# Mutating a nanobody against a YbaB/EbfC family protein

The target was a YbaB/EbfC DNA-binding family protein from Actinocatenispora.

Target sequence: MPATTDHERAAGAPPREIDETWIEEAVTHYRQLERRRAELADRVAHADVTIRSGDGLVEIVVGADGAFHDVRIADAALRTLTARDLSRTVLGACQQARTAADWARQKLAEQEFGTEPFGPRG

Starting nanobody, numbered sequentially along the chain: QVQLVESGGGLVQAGGSLRLSCAASGSIFNIVAMGWYRQAPGKQRELVAAISSDGVTIYADSVKGRFTISRDNAKNTVYLQMNSLKPGDTAVYYCNLLKQDGNSFEIYWGQGTQVTVSS

Predicted starting complex, target first:
């Protein structure tokens, strides 16, 4: 009967089987990150950013993902602004909305993942 | 209820400098960012510079290297140091503030301060 070679000593112990446990831990961590990223995407899509023009006559609502949800124009705007002035006011508010949505998305990502230079890839 | 008060505008010769200040007061919890926009006659209001609550800054290409935005968190005040001013910098400068309330965000604006750069 050949001698069995499992006389392990401290010096002779085989390397630990790291690859299976390490992989399971990595997969679990990755899935938690994916879940958190999906939750963030949902928060971003449902976070409202409200922009009012300086005169208060135009209001724009966008999601933090940049999607436009609403444009509200007061009746007074139609009586006090030319079409050109109203158009300029709306366009200005839209441009502000894009910047504000970016800041809001970054803030929500910071709250979920902490400060990252580039944030999660979108 | 947020109030923004700008100061520091005025008339200056080309090549000169100005420093704008904007102090925020009222319900100023959860400030996300503060910034400066400008509007010249017949033009759209455009971003000049902004700074996040964490100190991240952005600048319009036209002002990079000449303007510096900074923030005093203790005073809830943002500053715009404007150097090497050009006649094209003439505009009304507006401060704004982006505030978070739960999952909602809202912008507040100041009344604006005039900057005039003579040649």
């Amino acid at each position: 009967m050949p001698a069995t070679t499992d006389h392990e000593r401290a010096a002779g112990a085989p390397p630990r089987e790291i690859d299976e446990t390490w992989i399971e831990e990595a997969v679990t961590h990755y899935r938690q990150l994916e879940r958190r990223r999906a939750e963030l995407a949902d928060r971003v899509a449902h976070a409202d950013v409200t922009i009012r023009s300086g005169d208060g006559l135009v209001e724009i609502v966008v999601g933090a993902d940049g999607a436009f949800h609403d444009v509200r124009i007061a009746d007074a705007a139609l009586r006090t602004l030319t079409a050109r002035d109203l158009s300029r006011t709306v366009l200005g508010a839209c441009q502000q909305a894009r910047t504000a949505a970016d800041w809001a998305r970054q803030k929500l990502a910071e709250q979920e993942f902490g400060t990252e230079p580039f944030g999660p890839r979108g | 209820q947020v109030q923004l008060v700008e100061s520091g505008g005025g008339l200056v010769q080309a090549g000169g400098s100005l420093r704008l200040s904007c102090a925020a007061s009222g319900s100023i919890f959860n400030i996300v960012a503060m910034g400066w926009y400008r509007q010249a006659p017949g033009k759209q209001r455009e971003l000049v510079a902004a700074i996040s609550s964490d100190g991240v800054t952005i600048y319009a290409d036209s002002v990079k290297g000449r303007f510096t935005i900074s923030r005093d968190n203790a005073k809830n005040t943002v500053y715009l140091q404007m150097n090497s001013l050009k006649p094209g910098d003439t505009a009304v400068y507006y401060c704004n503030l982006l505030k978070q309330d739960g999952n909602s965000f809202e912008i507040y604006w100041g009344q604006g301060t005039q900057v005039t750069v003579s040649s």

All structures and effects on binding described here were computed by a structure prediction model, and none was measured in a laboratory.

## 1. S53D

The first candidate carried S53D in CDR2 and ranked higher than the starting nanobody. The serine had only grazed target K107, whereas the aspartate formed a salt bridge with that lysine.

The new carboxylate also lay near target E110, a like charge about one turn along the same helix. The attraction to the lysine probably outweighed any repulsion from the glutamate. S53D was kept, and this candidate became the template, the design on which further mutations were made and against which they were judged.

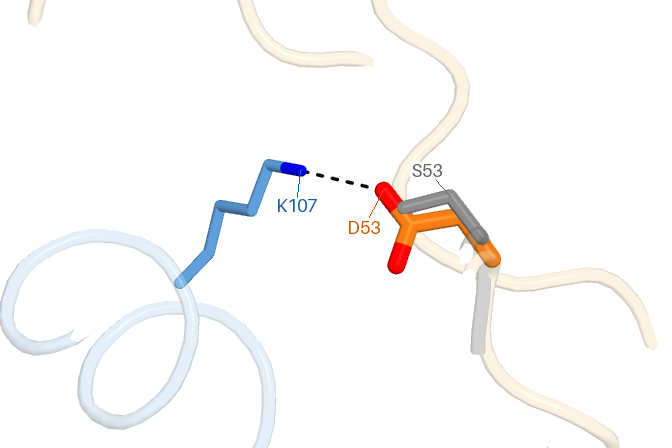
S53D beside target K107, with the old side chain in gray, the new one in orange and the target residue in blue. The close-ups each come from a single predicted structure, whose polar contacts are dashed; some don't hold up in repeat predictions, and the text doesn't count them.

## 2. F105V

F105V, in CDR3, was predicted to be strongly deleterious. In the template, the phenylalanine rested against target V49, A104 and L108, while its backbone made hydrogen bonds with the backbone of target D48 and T50. This one residue thus engaged both a strand and a helix of the target.

With valine there, the nanobody could not be placed reliably on the target, so there were no trustworthy new contacts to compare. Valine is hydrophobic but short, and it probably could not fill the space that the ring had occupied. The template retained F105.

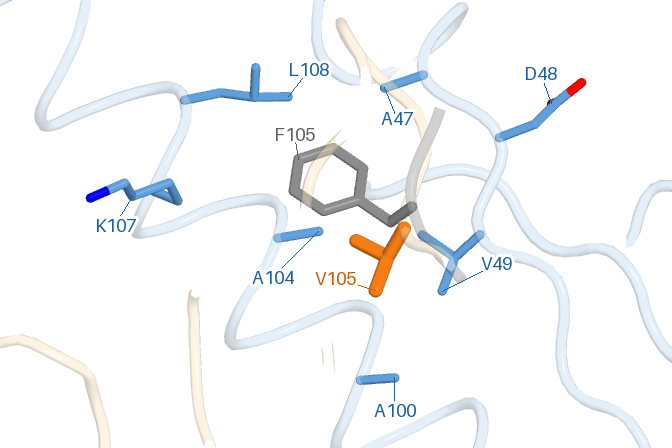
F105V, with the variant superimposed on the template's pose, among target A47, D48, V49, A100, A104, K107 and L108.

## 3. I58K

The CDR2 mutation I58K left the ranking about where it was. The isoleucine had leaned on target W103, and the lysine found no lasting partner on the target. Elsewhere, binder I107 gained a contact with target A100, and binder Q44 lost one with target R88.

Several other binder residues also surrounded the tryptophan, which may explain why this contact could be given up at no evident cost. The mutation was not adopted.

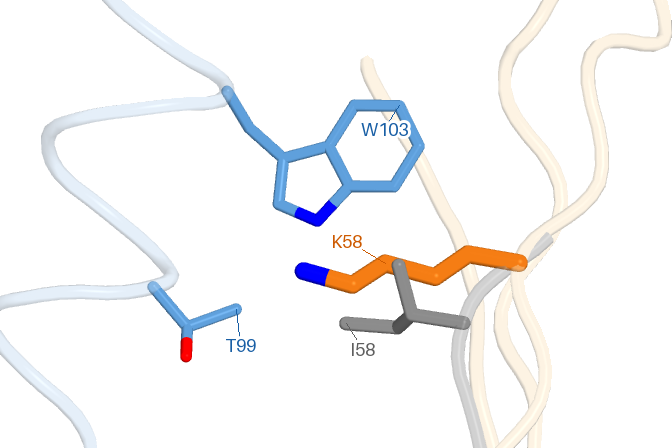
I58K with target T99 and W103.

## 4. S104R

With S104R in CDR3, the candidate ranked lower than the template. Serine and arginine alike made only glancing contact with target D48, so the added positive charge produced no salt bridge with that aspartate.

The contacts that changed lay elsewhere. Binder Y37, Q44 and L98 lost their packing against target Q96, R88 and A100, respectively, while binder I107 picked up target A100. These losses may have contributed, although the local contacts did not show how arginine would cause them. The serine stayed.

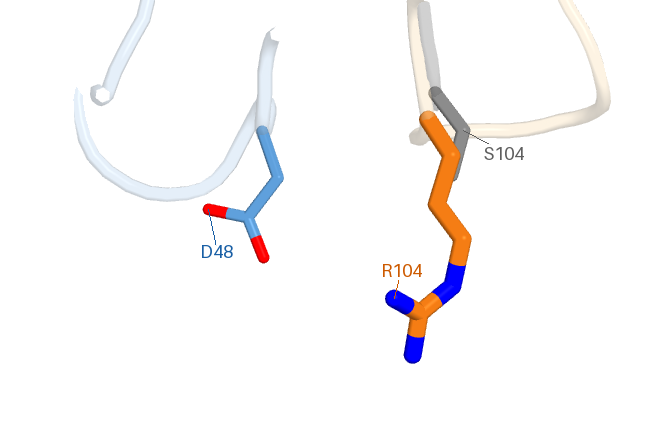
S104R next to target D48.

## 5. D54S

D54S, in CDR2, was predicted to be beneficial. The aspartate had held a negative charge close to target E110, and the neutral serine merely brushed that glutamate. Binder Q44 also lost its contact with target R88.

Relief of charge repulsion was the likeliest explanation. Binder D53 and D54 had both sat near target E110, but only D53 had a salt bridge to compensate, so an acid could plausibly help at one position and hinder at the next. The candidate, carrying S53D and D54S, became the template.

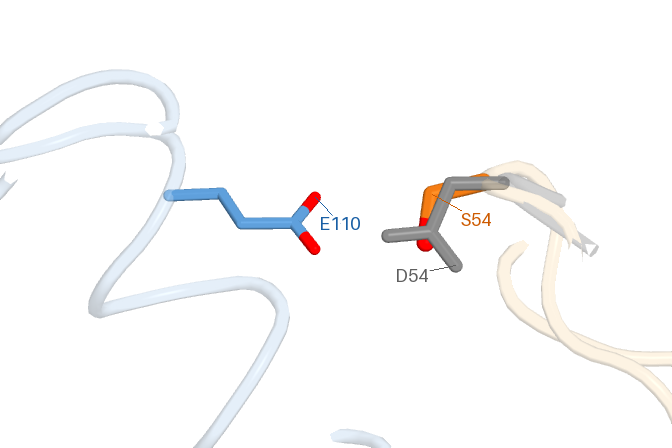
D54S next to target E110.

## 6. F105Y

The candidate with F105Y in CDR3 ranked far lower. Phenylalanine had nestled against target V49, A104 and L108 and paired its backbone with target D48 and T50, but the tyrosine variant yielded no dependable binding arrangement.

Tyrosine adds only a hydroxyl to the ring, yet that group needs both room and a hydrogen-bonding partner, and a snug nonpolar site may offer neither. Together with F105V, this suggested that neither hydrophobicity nor aromaticity was sufficient without a matching shape. The mutation was discarded.

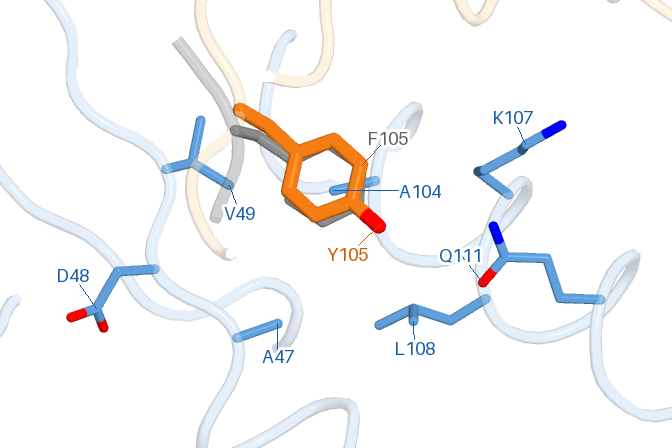
F105Y among target A47, D48, V49, A104, K107, L108 and Q111.

## 7. I107V

Shortening a CDR3 side chain with I107V gave a candidate that ranked higher. Like the isoleucine before it, the valine hydrogen-bonded through its backbone to the backbone of target T50 and lay against target I51.

The unchanged contacts did not explain the gain. Both residues are beta-branched and suit an extended strand, and valine, one carbon smaller, may simply have fitted more easily. I107V joined S53D and D54S in the template.

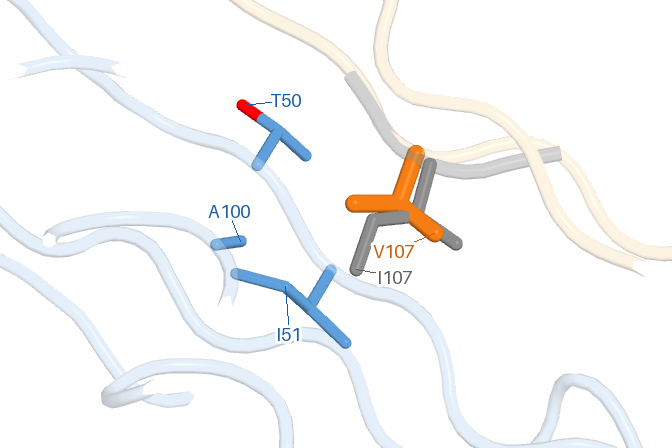
I107V with target T50, I51 and A100.

## 8. S104R

Made on the updated template, the CDR3 mutation S104R was predicted to be neutral. Once again, both the serine and the arginine only skimmed target D48, but this time no contacts were lost elsewhere.

That difference fitted the idea that the earlier penalty came from changes in other parts of the interface, and it showed that a mutation's predicted effect can depend on the surrounding sequence. Arginine helped in neither setting and was not carried forward.

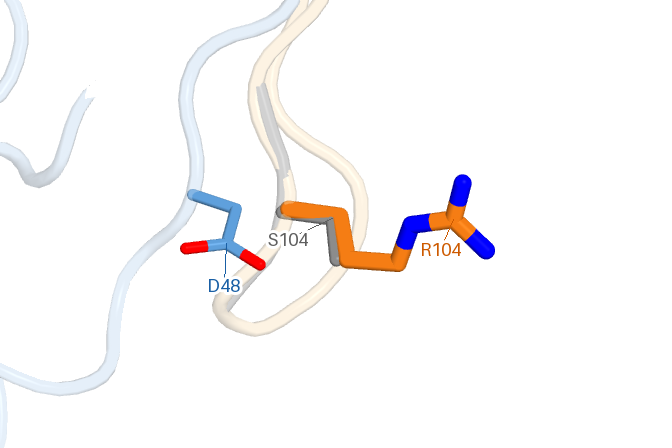
S104R alongside target D48.

## 9. I58K

I58K in CDR2 was also repeated, and it ranked about level with the template. Here the lysine lay against target W103, as the isoleucine had.

Lysine has a long hydrocarbon stem that can rest on an aromatic ring while its charged tip stays in water. Since the mutation was neutral both with and without that contact, binder position 58 appeared to be a tolerant part of the interface. The template kept its isoleucine.

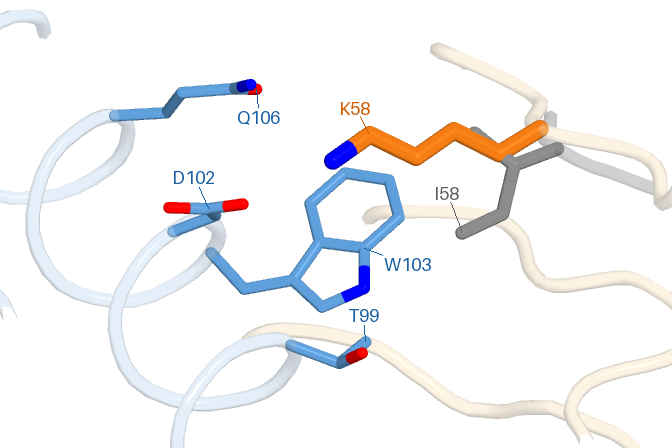
I58K with target T99, D102, W103 and Q106.

## 10. E106N

E106N, in CDR3, made no appreciable difference to the ranking. The glutamate had formed a salt bridge with target R52, whereas the asparagine made only a faint contact with target T50. Binder Q44 regained its contact with target R88.

A salt bridge can contribute little overall when both charges would otherwise be well hydrated. That may have applied here, or the regained contact may have offset a small loss. Binder E106 was retained.

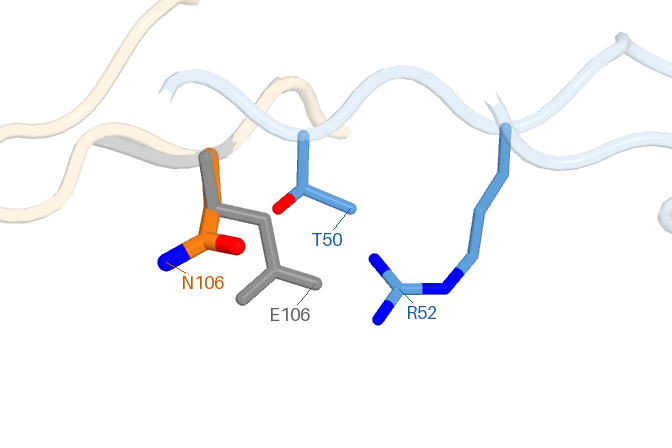
E106N with target T50 and R52.

## 11. V56I

The prediction for V56I, in CDR2, was neutral. Valine and isoleucine both sat against target W103, and the extra carbon brought no new partner.

The position evidently had room for a slightly larger hydrophobic residue, but valine seemed already to supply the useful contact. The template was left unchanged.

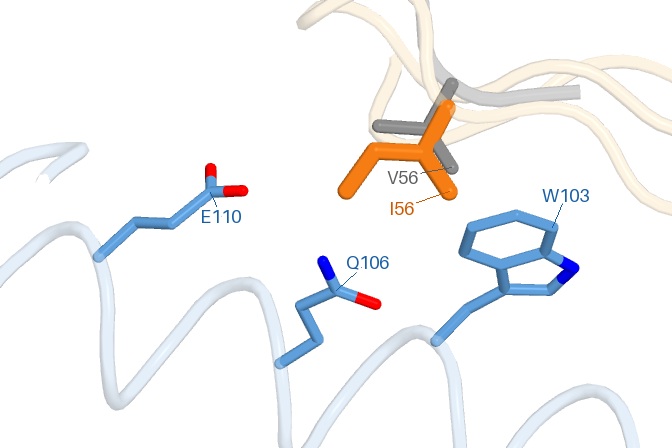
V56I with target W103, Q106 and E110.

## 12. F105L

Introducing F105L into CDR3 sent the candidate far lower in the ranking. Phenylalanine had contacted target A47, V49, A104 and L108, with backbone hydrogen bonds to target D48 and T50. Leucine instead contacted target V49, A100 and W103, its backbone paired with target T50 and R52, and the nanobody sat differently on the target.

The backbone pairing had therefore slipped by two residues along the target strand. A plausible reading of all three substitutions was that the flat, unsubstituted phenyl ring anchored CDR3 in a way that valine, tyrosine and leucine could not reproduce. F105 remained in the template.

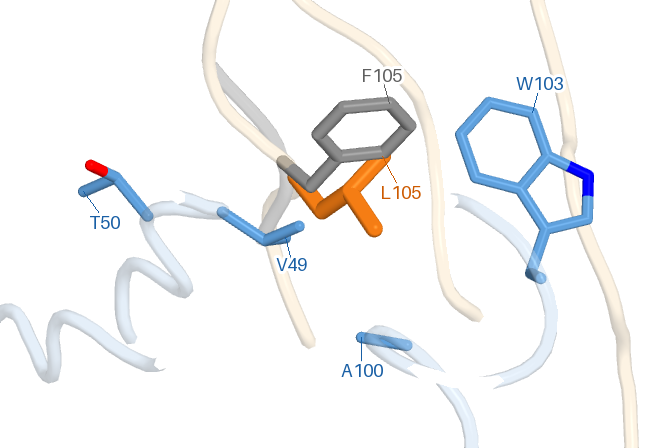
F105L, with the template superimposed on the variant's pose, beside target V49, T50, A100 and W103.

## 13. S54T

A candidate bearing S54T in CDR2 ranked about the same as the template. Threonine, like serine, made only marginal contact with target E110, and binder Q44 again picked up target R88.

Two small, uncharged residues thus performed alike where aspartate had fared less well. This supported the inference that D54S had helped by removing a charge, with no special need for serine. S54T was not taken up.

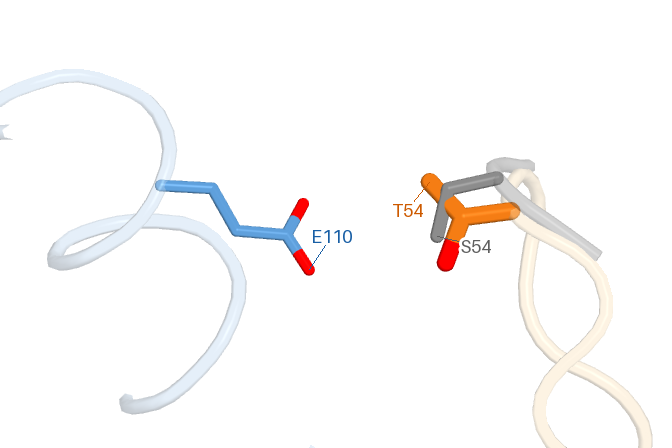
S54T next to target E110.

## 14. S52L

S52L, in CDR2, was predicted to be severely deleterious. The serine had been tucked against target W103, while the leucine lost that contact and met target Q106 instead.

A hydrophobic residue beside a tryptophan can look attractive, but it helps only if there is space for it. The small serine probably allowed CDR2 to approach the ring closely, and the bulkier leucine may not have fitted the same gap. The template kept S52.

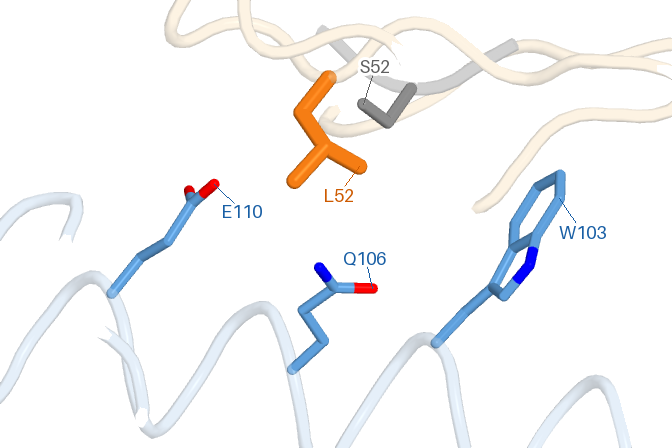
S52L with target W103, Q106 and E110.

## 15. L98I

The CDR3 mutation L98I ranked lower than the template. Both isomers contacted target A100 and W103, but the salt bridge between binder E106 and target R52 disappeared in the candidate.

That loss alone was a weak explanation, because E106N had removed the same bridge with no clear penalty. Moving the side chain's branch point next to the backbone may have subtly disturbed the packing or the shape of CDR3, though the contacts did not settle the matter. The mutation was rejected.

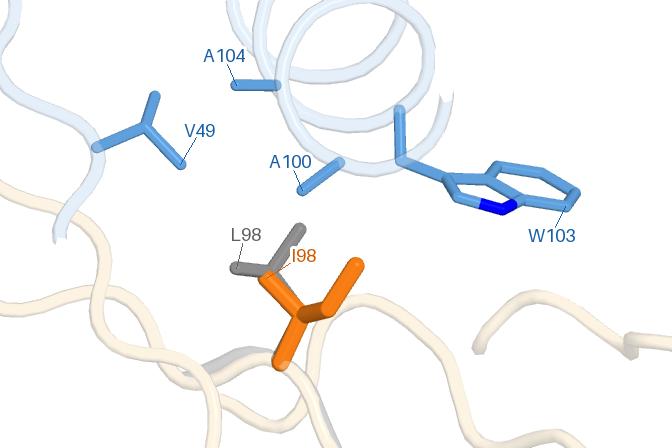
L98I with target V49, A100, W103 and A104.

## The resulting design

The best design overall was candidate 7, which combined S53D, D54S and I107V. It ranked far higher than the starting nanobody, and its interface was predicted with confidence.

Final sequence: QVQLVESGGGLVQAGGSLRLSCAASGSIFNIVAMGWYRQAPGKQRELVAAISDSGVTIYADSVKGRFTISRDNAKNTVYLQMNSLKPGDTAVYYCNLLKQDGNSFEVYWGQGTQVTVSS

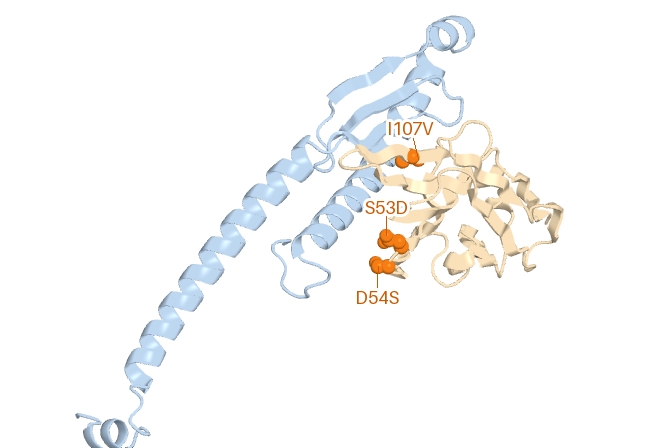
The whole final complex, with the target in pale blue, the binder in pale orange and the side chains changed by S53D, D54S and I107V as orange spheres.

## What the predictions favored for this target

The predictions favored a CDR3 that paired with the target's strand, using the backbone of binder N103, F105 and V107 to hydrogen-bond with target D48 and T50. Phenylalanine was strongly preferred at binder position 105, where it met target A47, V49, A104 and L108. Valine ranked above isoleucine at binder position 107, and leucine above isoleucine at position 98.

The other center of the modelled interface was target W103, surrounded by binder V32, A33, A50, S52, V56, I58 and L98, all small or aliphatic residues. Nearby, the predictions favored an aspartate at binder position 53 to pair with target K107, and a small uncharged residue at position 54, beside target E110. Binder framework residues Y37, Q44 and W109 extended the interface to target L91 and Q96, but they were never mutated, so their preferences remained unknown.

There was some latitude at binder positions 56, 58 and 106, which accepted isoleucine, lysine and asparagine, respectively, with no predicted gain. Arginine at position 104 was neutral at best. The binder features that the predictions argued against were a negative charge at 54, isoleucine at 98 and, most strongly, a bulky leucine at 52 or any of the tested replacements for F105.